The starting design was an antibody Fv set against a peptidylprolyl isomerase. The effects reported here come from predicted structures, not measurements, and real binding could differ. Residues are numbered sequentially along each chain, not by an antibody scheme.

Target sequence: MGVTKTTHQEGSGAQPTAGQTVTIEYTGYLKDTSKPDNKGKQFDSSVGKSDFVVQIGVGKVIQGWDEGVTQMKVGEKATLDITADYGYGARGFPGAIPPNSDLIFDVHLKNVK

Starting design: VH: QVQLQESGPGLVAPSQSLSITCTVSGFSYMFEVDNWVRQPPGKGLEWLGMIGNSGRVTYNSALKSRLSISKDNSKSQVFLKMNSLHTDDTARYYCARQEEGVRHYWGQGTTVTVSS VL: DIVLTQSPASLSASVGETVTITCRASGNIDSNLAWYQQKQGKSPQLLVYYASNLADGVPSRFSGSGSGTQYSLKINSLQPDDFGSYYCQHASIDTRTFGGGTKLEIK

Here is the predicted structure of the unmutated complex.
Amino acid sequence: MGVTKTTHQEGSGAQPTAGQTVTIEYTGYLKDTSKPDNKGKQFDSSVGKSDFVVQIGVGKVIQGWDEGVTQMKVGEKATLDITADYGYGARGFPGAIPPNSDLIFDVHLKNVK
Amino acid sequence: QVQLQESGPGLVAPSQSLSITCTVSGFSYMFEVDNWVRQPPGKGLEWLGMIGNSGRVTYNSALKSRLSISKDNSKSQVFLKMNSLHTDDTARYYCARQEEGVRHYWGQGTTVTVSS
Amino acid sequence: DIVLTQSPASLSASVGETVTITCRASGNIDSNLAWYQQKQGKSPQLLVYYASNLADGVPSRFSGSGSGTQYSLKINSLQPDDFGSYYCQHASIDTRTFGGGTKLEIK
Repeated sequence: MGVTKTTHQEGSGAQPTAGQTVTIEYTGYLKDTSKPDNKGKQFDSSVGKSDFVVQIGVGKVIQGWDEGVTQMKVGEKATLDITADYGYGARGFPGAIPPNSDLIFDVHLKNVK
Repeated sequence: QVQLQESGPGLVAPSQSLSITCTVSGFSYMFEVDNWVRQPPGKGLEWLGMIGNSGRVTYNSALKSRLSISKDNSKSQVFLKMNSLHTDDTARYYCARQEEGVRHYWGQGTTVTVSS
Repeated sequence: DIVLTQSPASLSASVGETVTITCRASGNIDSNLAWYQQKQGKSPQLLVYYASNLADGVPSRFSGSGSGTQYSLKINSLQPDDFGSYYCQHASIDTRTFGGGTKLEIK
């Protein structure tokens, strides 16, 4: 419940703890069980752009990321399957994420400081 | 509480370029979208473009050839540049941030007058 | 691109009256419509998102409705503080678009 991580490539580096700064490449999708890998419409991606740098585990990102990314190790590539209440909830993100949307993120944890 | 403040040149000559900086205080590293919106005197709101947390930029199609939006997350700043100014570009220019789905913050705006 | 046609462009009303402002989209926008209030000399403030949800702190005398291409903002029992301009806005992942605005003035 909340977030489920599926690892595609194991990491060998550090595992982030709350308060550390992570560097992440990601692609986010609306979850759609009628589509391959449950990946519906893509709403955001850092691929081909600057990596996302953020303090993790402290409520600066959605709860599914705070809990999912802190289970990863540097070098890991994983998919995070996030329920709406661990995402943007009943309010959504107008223009991008409808109310009560479950989310799928592909995540590559590149660094922890 | 997130606050946005625009800083711009005030008066600019036609054919020159406009540069405006939006400084965000109380910044959160949550997913966000930052918008530029302008309002000519006595007229309605016109969306200019936006930049997402990942750096993805989209523009008003009618103005795209003259606009550039960028950001520097380390300084909590978003930038608007507009080239080839005309007197019709006289307006109050706003930055606005959407965070956590429904949190919307607007700066107070900065007035830019394009005049010889 | 979606075009929003807002009507009326201006409206005079008395305190205590009920008014309705409409916003028509050039195509289906799936309730991805917001309403903003802008008082003279001030920045816009969000009133309604996703067609009918009130933003935090917005009085219940405001209500939004509609679907597809037709949307409305209703203001019951107008208060002096409600006079100003109102804008509908459509948002997608690629663009934002404002309606032309409605100026609500005291009669």

In CDR-H1, heavy-chain Phe31 sat among the target's aromatic Tyr26, Trp65, Tyr88 and Phe105, while heavy-chain Tyr29 and Met30 lay against target Lys60. In CDR-H2, heavy-chain Asn53 met target Phe52, Ser54 hydrogen-bonded to target Asp44, and Arg56 lay near the like-charged target Lys49.

Both chains gathered around the target loop running from Arg91 to Pro99. Heavy-chain Val33 and Gln98 rested on its Phe93, with Gln98 also hydrogen-bonding to the backbone of its Pro94. Heavy-chain Val102 and light-chain Tyr49 covered target Arg91 and Pro94. Light-chain Asp56 formed a salt bridge with target Arg91, and light-chain Ile93 made a backbone hydrogen bond with target Gly95.

## Mutant 1

Heavy-chain Gly101Arg + light-chain Asn32Gln ranked far worse than the starting design, which remained the baseline. Gly101, in CDR-H3, had grazed target Tyr88 and Gly92 through Pro94, and Asn32, in CDR-L1, had just reached target Gly95. The mutant could not be placed reliably on the target. A long, positive side chain may have been awkward near target Arg91, but either change could have been responsible.

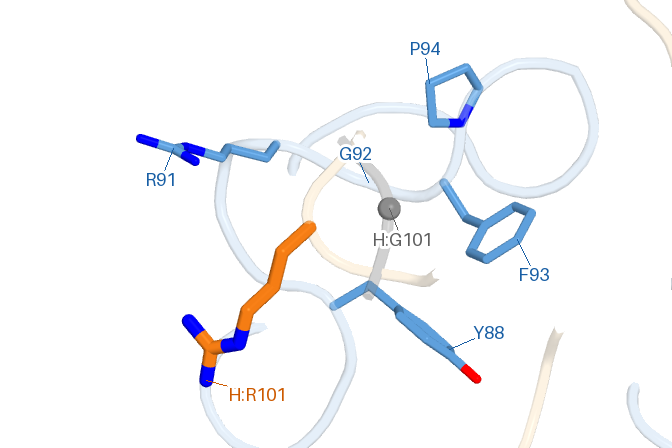
Heavy-chain Gly101Arg beside target Tyr88, Arg91 and Phe93, with the old side chain in gray, the new one in orange and target residues in blue. These views use one predicted model apiece and draw its polar contacts as dashes; some don't hold up in repeat predictions, and the text doesn't count them.

## Mutant 2

Binding was predicted to weaken sharply with heavy-chain Phe31Asn + light-chain Asn32Arg, and both were dropped. No dependable pose emerged. Replacing the Phe31 ring with a small polar amide plausibly deprived the target's aromatic pocket of a hydrophobic partner, although the arginine introduced near target Gly95 could also have contributed.

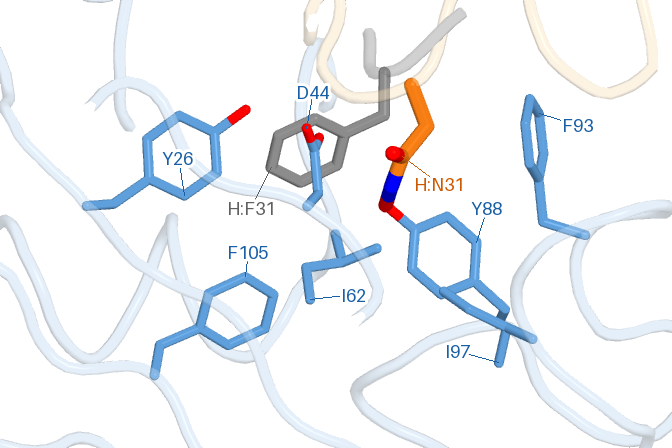
Heavy-chain Phe31Asn among target Tyr26, Tyr88, Phe93 and Phe105.

## Mutant 3

Heavy-chain Gln98Leu + light-chain Ile93Leu ranked worse, leaving the baseline unchanged. The mutant's position on the target was too uncertain for its contacts to be read. Leucine could not supply the side-chain hydrogen bond that Gln98 had offered the target Pro94 backbone, whereas the CDR-L3 change only reshaped a hydrophobic side chain beside target Ala96. This pair alone could not separate their effects.

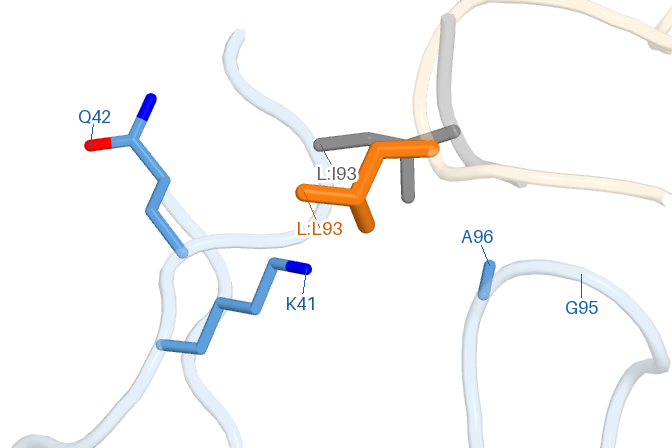
Light-chain Ile93Leu, overlaid on the baseline's pose, near target Gln42, Gly95 and Ala96.

## Mutant 4

Heavy-chain Glu100Tyr was predicted to strengthen binding and became the baseline. The CDR-H3 glutamate had only brushed target Tyr88, Gly92 and Phe93, while the tyrosine settled against Tyr88, in a helix of the target. An aromatic ring probably suited this largely nonpolar edge better than a carboxylate, which is costly to shield from water.

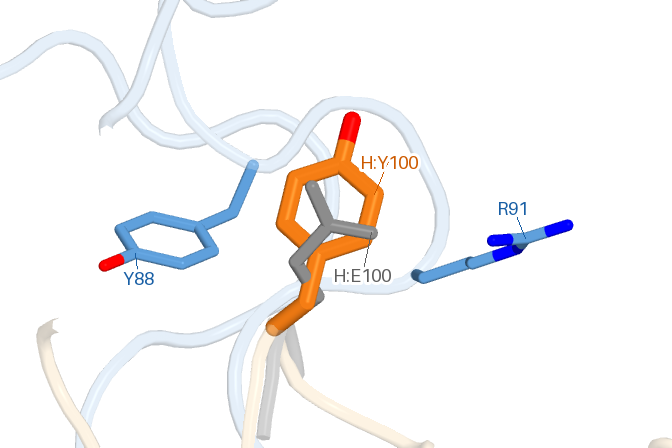
Heavy-chain Glu100Tyr next to target Tyr88 and Arg91.

## Mutant 5

On its own, light-chain Ile93Leu ranked better and was carried forward. Both side chains lay against target Phe43 and Ala96 in this background, and both residues made the backbone hydrogen bond to target Gly95. Elsewhere, light-chain Tyr49 picked up contact with target Arg91. Leucine's different branching may have fitted more comfortably, but the unchanged local contacts did not explain the gain.

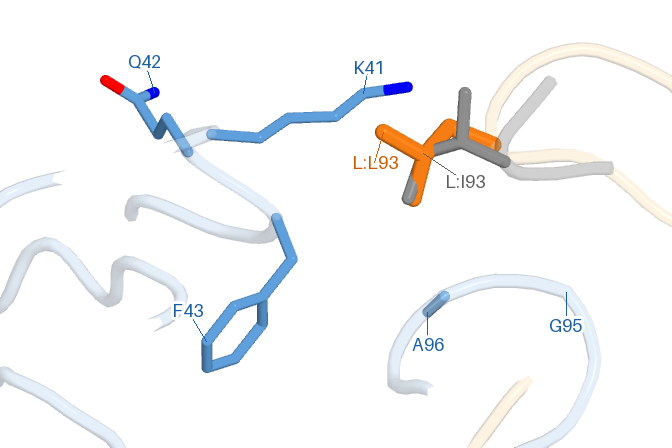
Light-chain Ile93Leu with target Phe43, Gly95 and Ala96.

## Mutant 6

Heavy-chain Gln98Leu, now alone, was predicted to weaken binding greatly and was discarded. The leucine lost both the packing on target Phe93 and the hydrogen bond to target Pro94, which it scarcely reached. Heavy-chain Glu99 and Tyr100 took up contacts with that loop, but Val102 let go of it, and heavy-chain Ser54 lost its bond to target Asp44. The glutamine's amide seemed to help hold CDR-H3 in register, making this change the likelier cause of the loss in mutant 3.

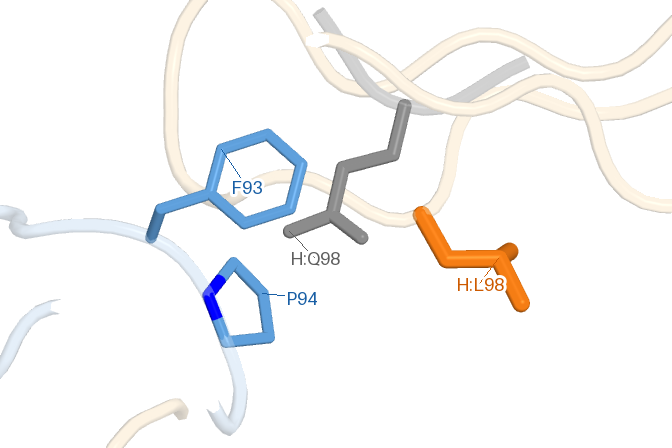
Heavy-chain Gln98Leu facing target Phe93 and Pro94.

## Mutant 7

The pair heavy-chain Gly52Trp + light-chain Ala91Val ranked better, and both entered the baseline. Gly52, in CDR-H2, had made no lasting contact, whereas the tryptophan reached target Phe93 and Ala96. In CDR-L3, valine pressed against target Pro94, which alanine had only skimmed. Each added nonpolar surface around the same loop, probably filling spare room, though neither could be credited separately.

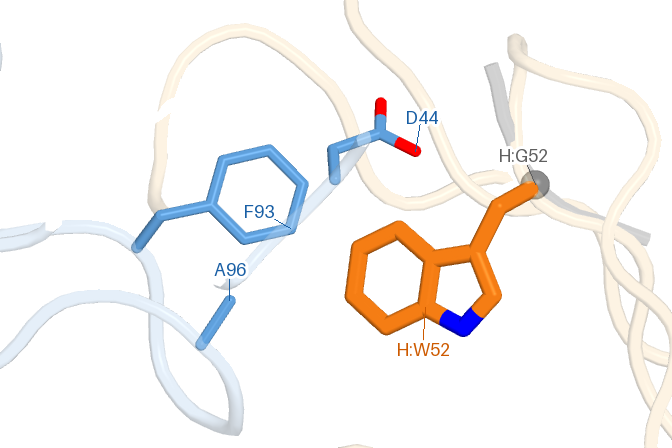
Heavy-chain Gly52Trp near target Asp44, Phe93 and Ala96.

## Mutant 8

Predicted binding weakened with heavy-chain Arg56Tyr, so the arginine stayed. Removing a positive charge near target Lys49 might have seemed helpful, but by now the two residues hardly met. The tyrosine found no stable partner, and heavy-chain Asn53 slipped off target Phe52. The cost may have come indirectly, through the position of CDR-H2.

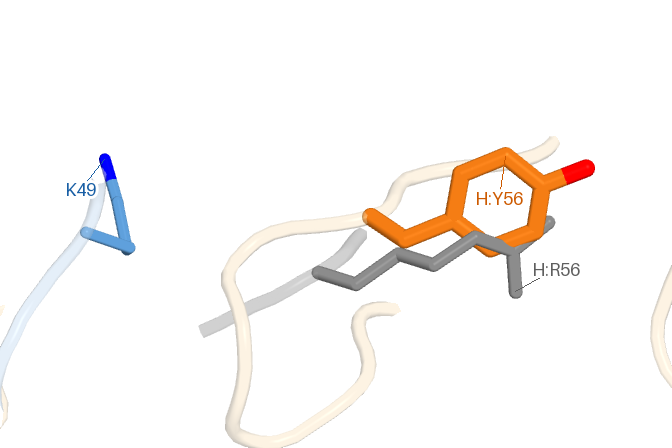
Heavy-chain Arg56Tyr and target Lys49.

## Mutant 9

Heavy-chain Tyr100Ser + light-chain Arg96Lys ranked far below the baseline and was set aside. Tyr100 had only light contact with target Tyr88 and Phe93 in this background, as did the serine. The lysine lost the arginine's faint contact with target Pro94 and Gly95, while light-chain Val91 gained packing on Gly95. Such small differences did not account for so large a drop. Either original residue may have supported the shape of the binding loops.

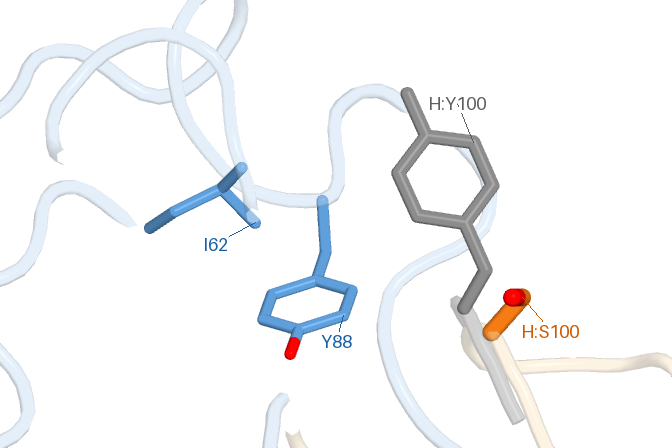
Heavy-chain Tyr100Ser with target Ile62 and Tyr88.

## Mutant 10

With heavy-chain Gly55Val the ranking was essentially unchanged, and the glycine was retained. Valine leaned on target Lys49, which glycine had barely reached, but heavy-chain Trp52 lost target Ala96 and heavy-chain Asn53 lost target Phe52. A new contact with a flexible loop lysine apparently did no more than offset those losses.

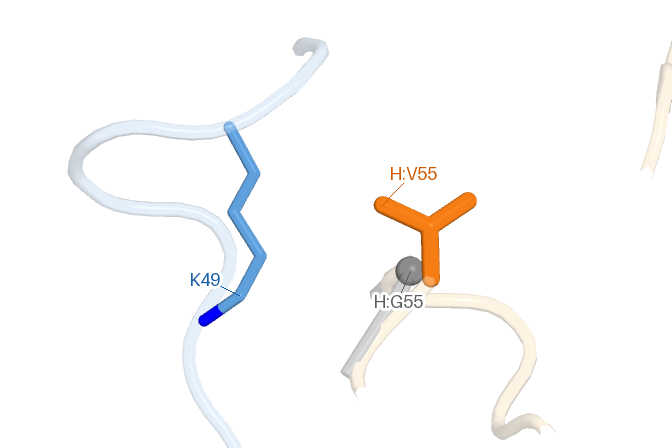
Heavy-chain Gly55Val beside target Lys49.

## Mutant 11

Heavy-chain Phe31Leu was predicted to strengthen binding and was adopted. By this stage Phe31 sat against target Phe43, Asp44, Tyr88 and Phe93, a different set of neighbours from the start. Leucine kept all of them and added target Ile97. Next door, heavy-chain Met30 gained target Phe105 but gave up its backbone hydrogen bond to target Lys60. Heavy-chain Trp52 and Asn53 lost target Ala96 and Phe52, respectively.

The pocket therefore did not seem to need a ring here. A smaller, more flexible side chain that was still hydrophobic may have let CDR-H1 seat better.

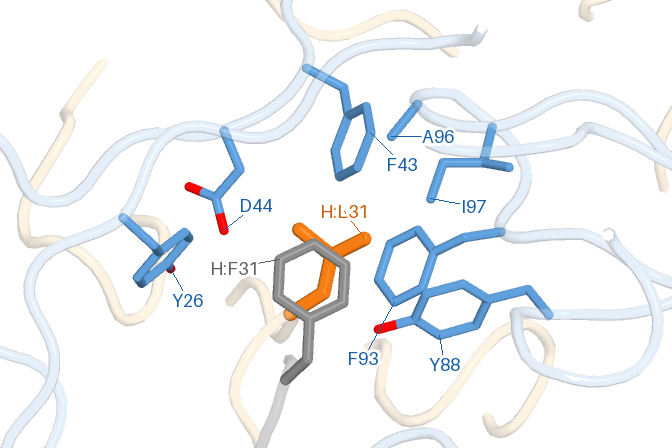
Heavy-chain Phe31Leu among target Phe43, Asp44, Tyr88, Phe93 and Ile97.

## Mutant 12

Heavy-chain Val102Pro left predicted binding about level and was not kept. Proline covered target Arg91 and Pro94 just as valine had, suggesting that either compact nonpolar residue could serve. The heavy-chain Gly101 backbone gained a hydrogen bond to target Arg91, and heavy-chain Tyr100 and light-chain Val91 packed more closely, without any clear net benefit.

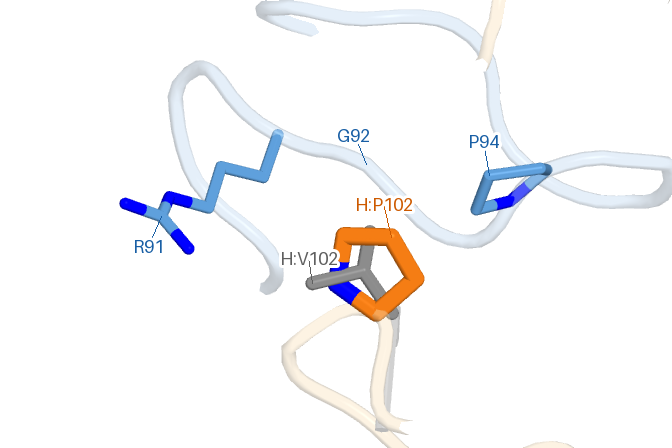
Heavy-chain Val102Pro against target Arg91 and Pro94.

## Mutant 13

Tried in the current baseline, heavy-chain Gln98Leu ranked worse and was rejected. This time the leucine did pack against target Phe93 and Pro94, and light-chain Arg96 supplied a hydrogen bond to the Pro94 backbone. Even that did not make up for the glutamine. The position appeared to need its own polar bond as well as packing.

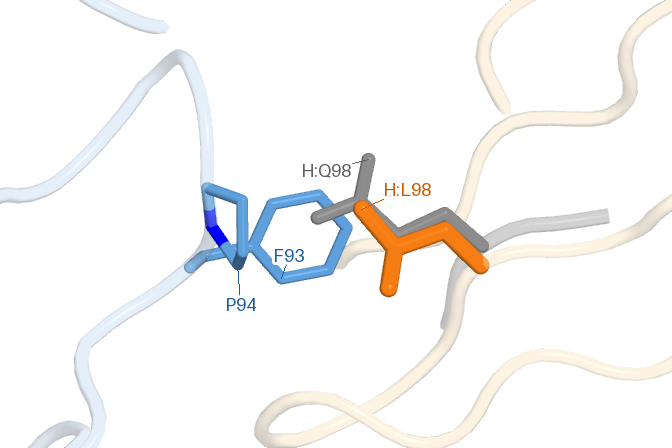
Heavy-chain Gln98Leu alongside target Phe93 and Pro94.

## Mutant 14

Light-chain Ser92Asp made no appreciable difference to the ranking, so the serine stayed. Both residues merely grazed target Gly95. The added negative charge found no partner on the target and presumably remained in solvent.

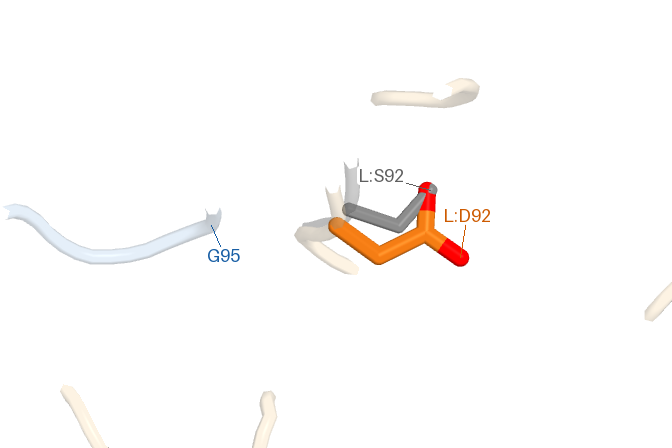
Light-chain Ser92Asp near target Gly95.

## Mutant 15

Predicted binding held roughly steady with heavy-chain Gly101Phe, which was not carried forward. The residue made a backbone hydrogen bond to target Arg91, but its ring found no firm packing. Heavy-chain Tyr100 and light-chain Val91 gained contact with target Tyr88 and Pro94, respectively, while heavy-chain Met30 lost target Tyr26. Bulk was tolerated here, at least in this background, so size alone was an unlikely explanation for mutant 1.

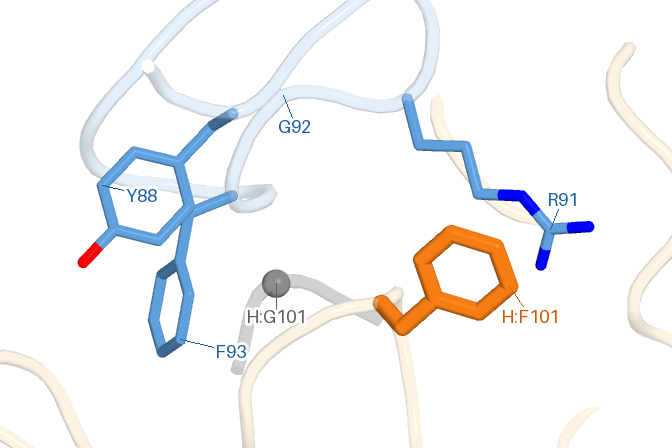
Heavy-chain Gly101Phe with target Tyr88, Arg91, Gly92 and Phe93.

## Mutant 16

Heavy-chain Asn53Asp ranked worse, and the baseline stood. The asparagine had lightly touched target Phe52. Aspartate, almost the same shape, placed a negative charge close to Asp44 on a strand of the target, and heavy-chain Met30 lost its contact with target Tyr26. Repulsion between the carboxylates was the likely cause.

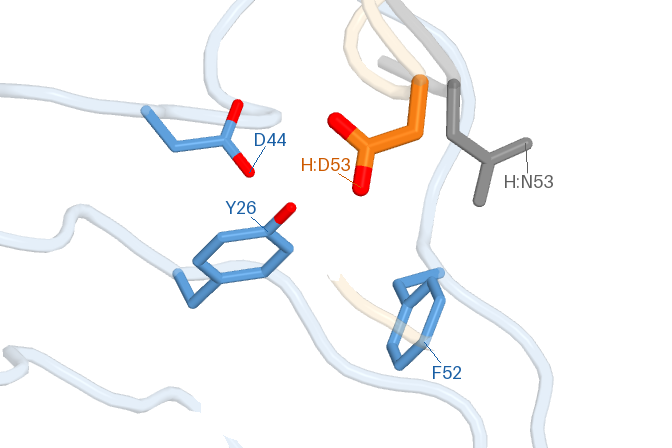
Heavy-chain Asn53Asp near target Tyr26, Asp44 and Phe52.

## Mutant 17

A large loss of binding was predicted for heavy-chain Met30Pro + light-chain Tyr49Leu, and neither was kept. Met30 had extended into the pocket lined by target Tyr26, Phe52, Ile62, Trp65 and Phe105, whereas proline reached only Phe52 and Val61. At the light-chain framework position, leucine preserved the contact with target Pro94, and light-chain Tyr50 and Val91 gained contacts on that loop. The vacated pocket was the more obvious suspect, although neither change was tested alone.

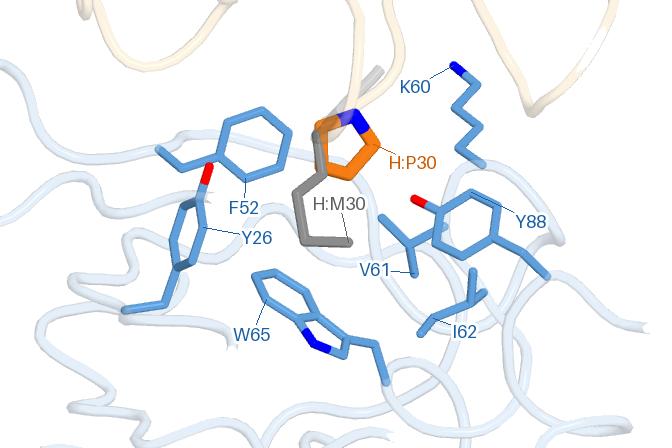
Heavy-chain Met30Pro among target Tyr26, Phe52, Val61, Ile62 and Trp65.

## The final design

The best design was mutant 11, which ranked far better than the start and had a confidently predicted interface. It carried heavy-chain Phe31Leu + Gly52Trp + Glu100Tyr and light-chain Ala91Val + Ile93Leu.

Final design: VH: QVQLQESGPGLVAPSQSLSITCTVSGFSYMLEVDNWVRQPPGKGLEWLGMIWNSGRVTYNSALKSRLSISKDNSKSQVFLKMNSLHTDDTARYYCARQEYGVRHYWGQGTTVTVSS VL: DIVLTQSPASLSASVGETVTITCRASGNIDSNLAWYQQKQGKSPQLLVYYASNLADGVPSRFSGSGSGTQYSLKINSLQPDDFGSYYCQHVSLDTRTFGGGTKLEIK

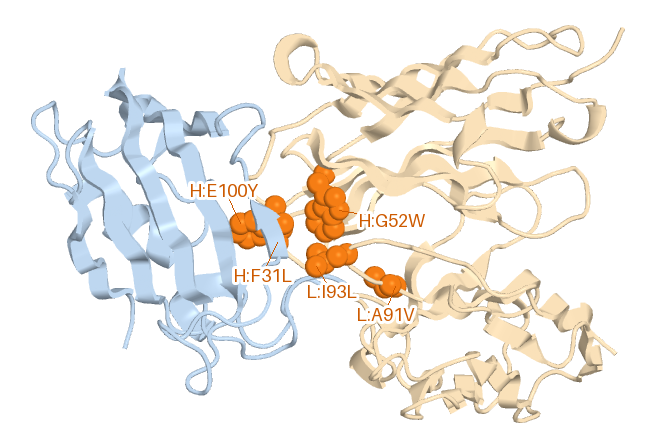
The whole final complex, with the target in pale blue, the binder in pale orange and side chains differing from the start as orange spheres.

## What the target wanted

The predictions favored hydrophobic side chains in the target's aromatic pocket. Long, flexible heavy-chain Met30 reached target Tyr26, Trp65 and Phe105, while at heavy-chain position 31 leucine outranked phenylalanine against target Phe43, Tyr88 and Phe93.

They also favored nonpolar cover around the target's Arg91 to Pro99 loop. This came from heavy-chain Val33, Trp52 and valine or proline at 102, together with light-chain Tyr49, Tyr50, Val91 and Leu93. Tyrosine was preferred to glutamate at heavy-chain position 100. Polar links completed the grip: heavy-chain Gln98 to the target Pro94 backbone, light-chain Asp56 to target Arg91, and the light-chain Leu93 backbone to target Gly95. Of these, only the Gln98 side chain was tested by removing its polar group.

The predictions argued against leucine in place of heavy-chain Gln98, an acid near target Asp44, and tyrosine at heavy-chain position 56. Proline at heavy-chain 30, asparagine at 31, serine at 100 and arginine at 101 were also suspect, though each appeared only in a paired change. Extra bulk at heavy-chain 55 or 101, or a negative charge at light-chain 92, brought no predicted gain.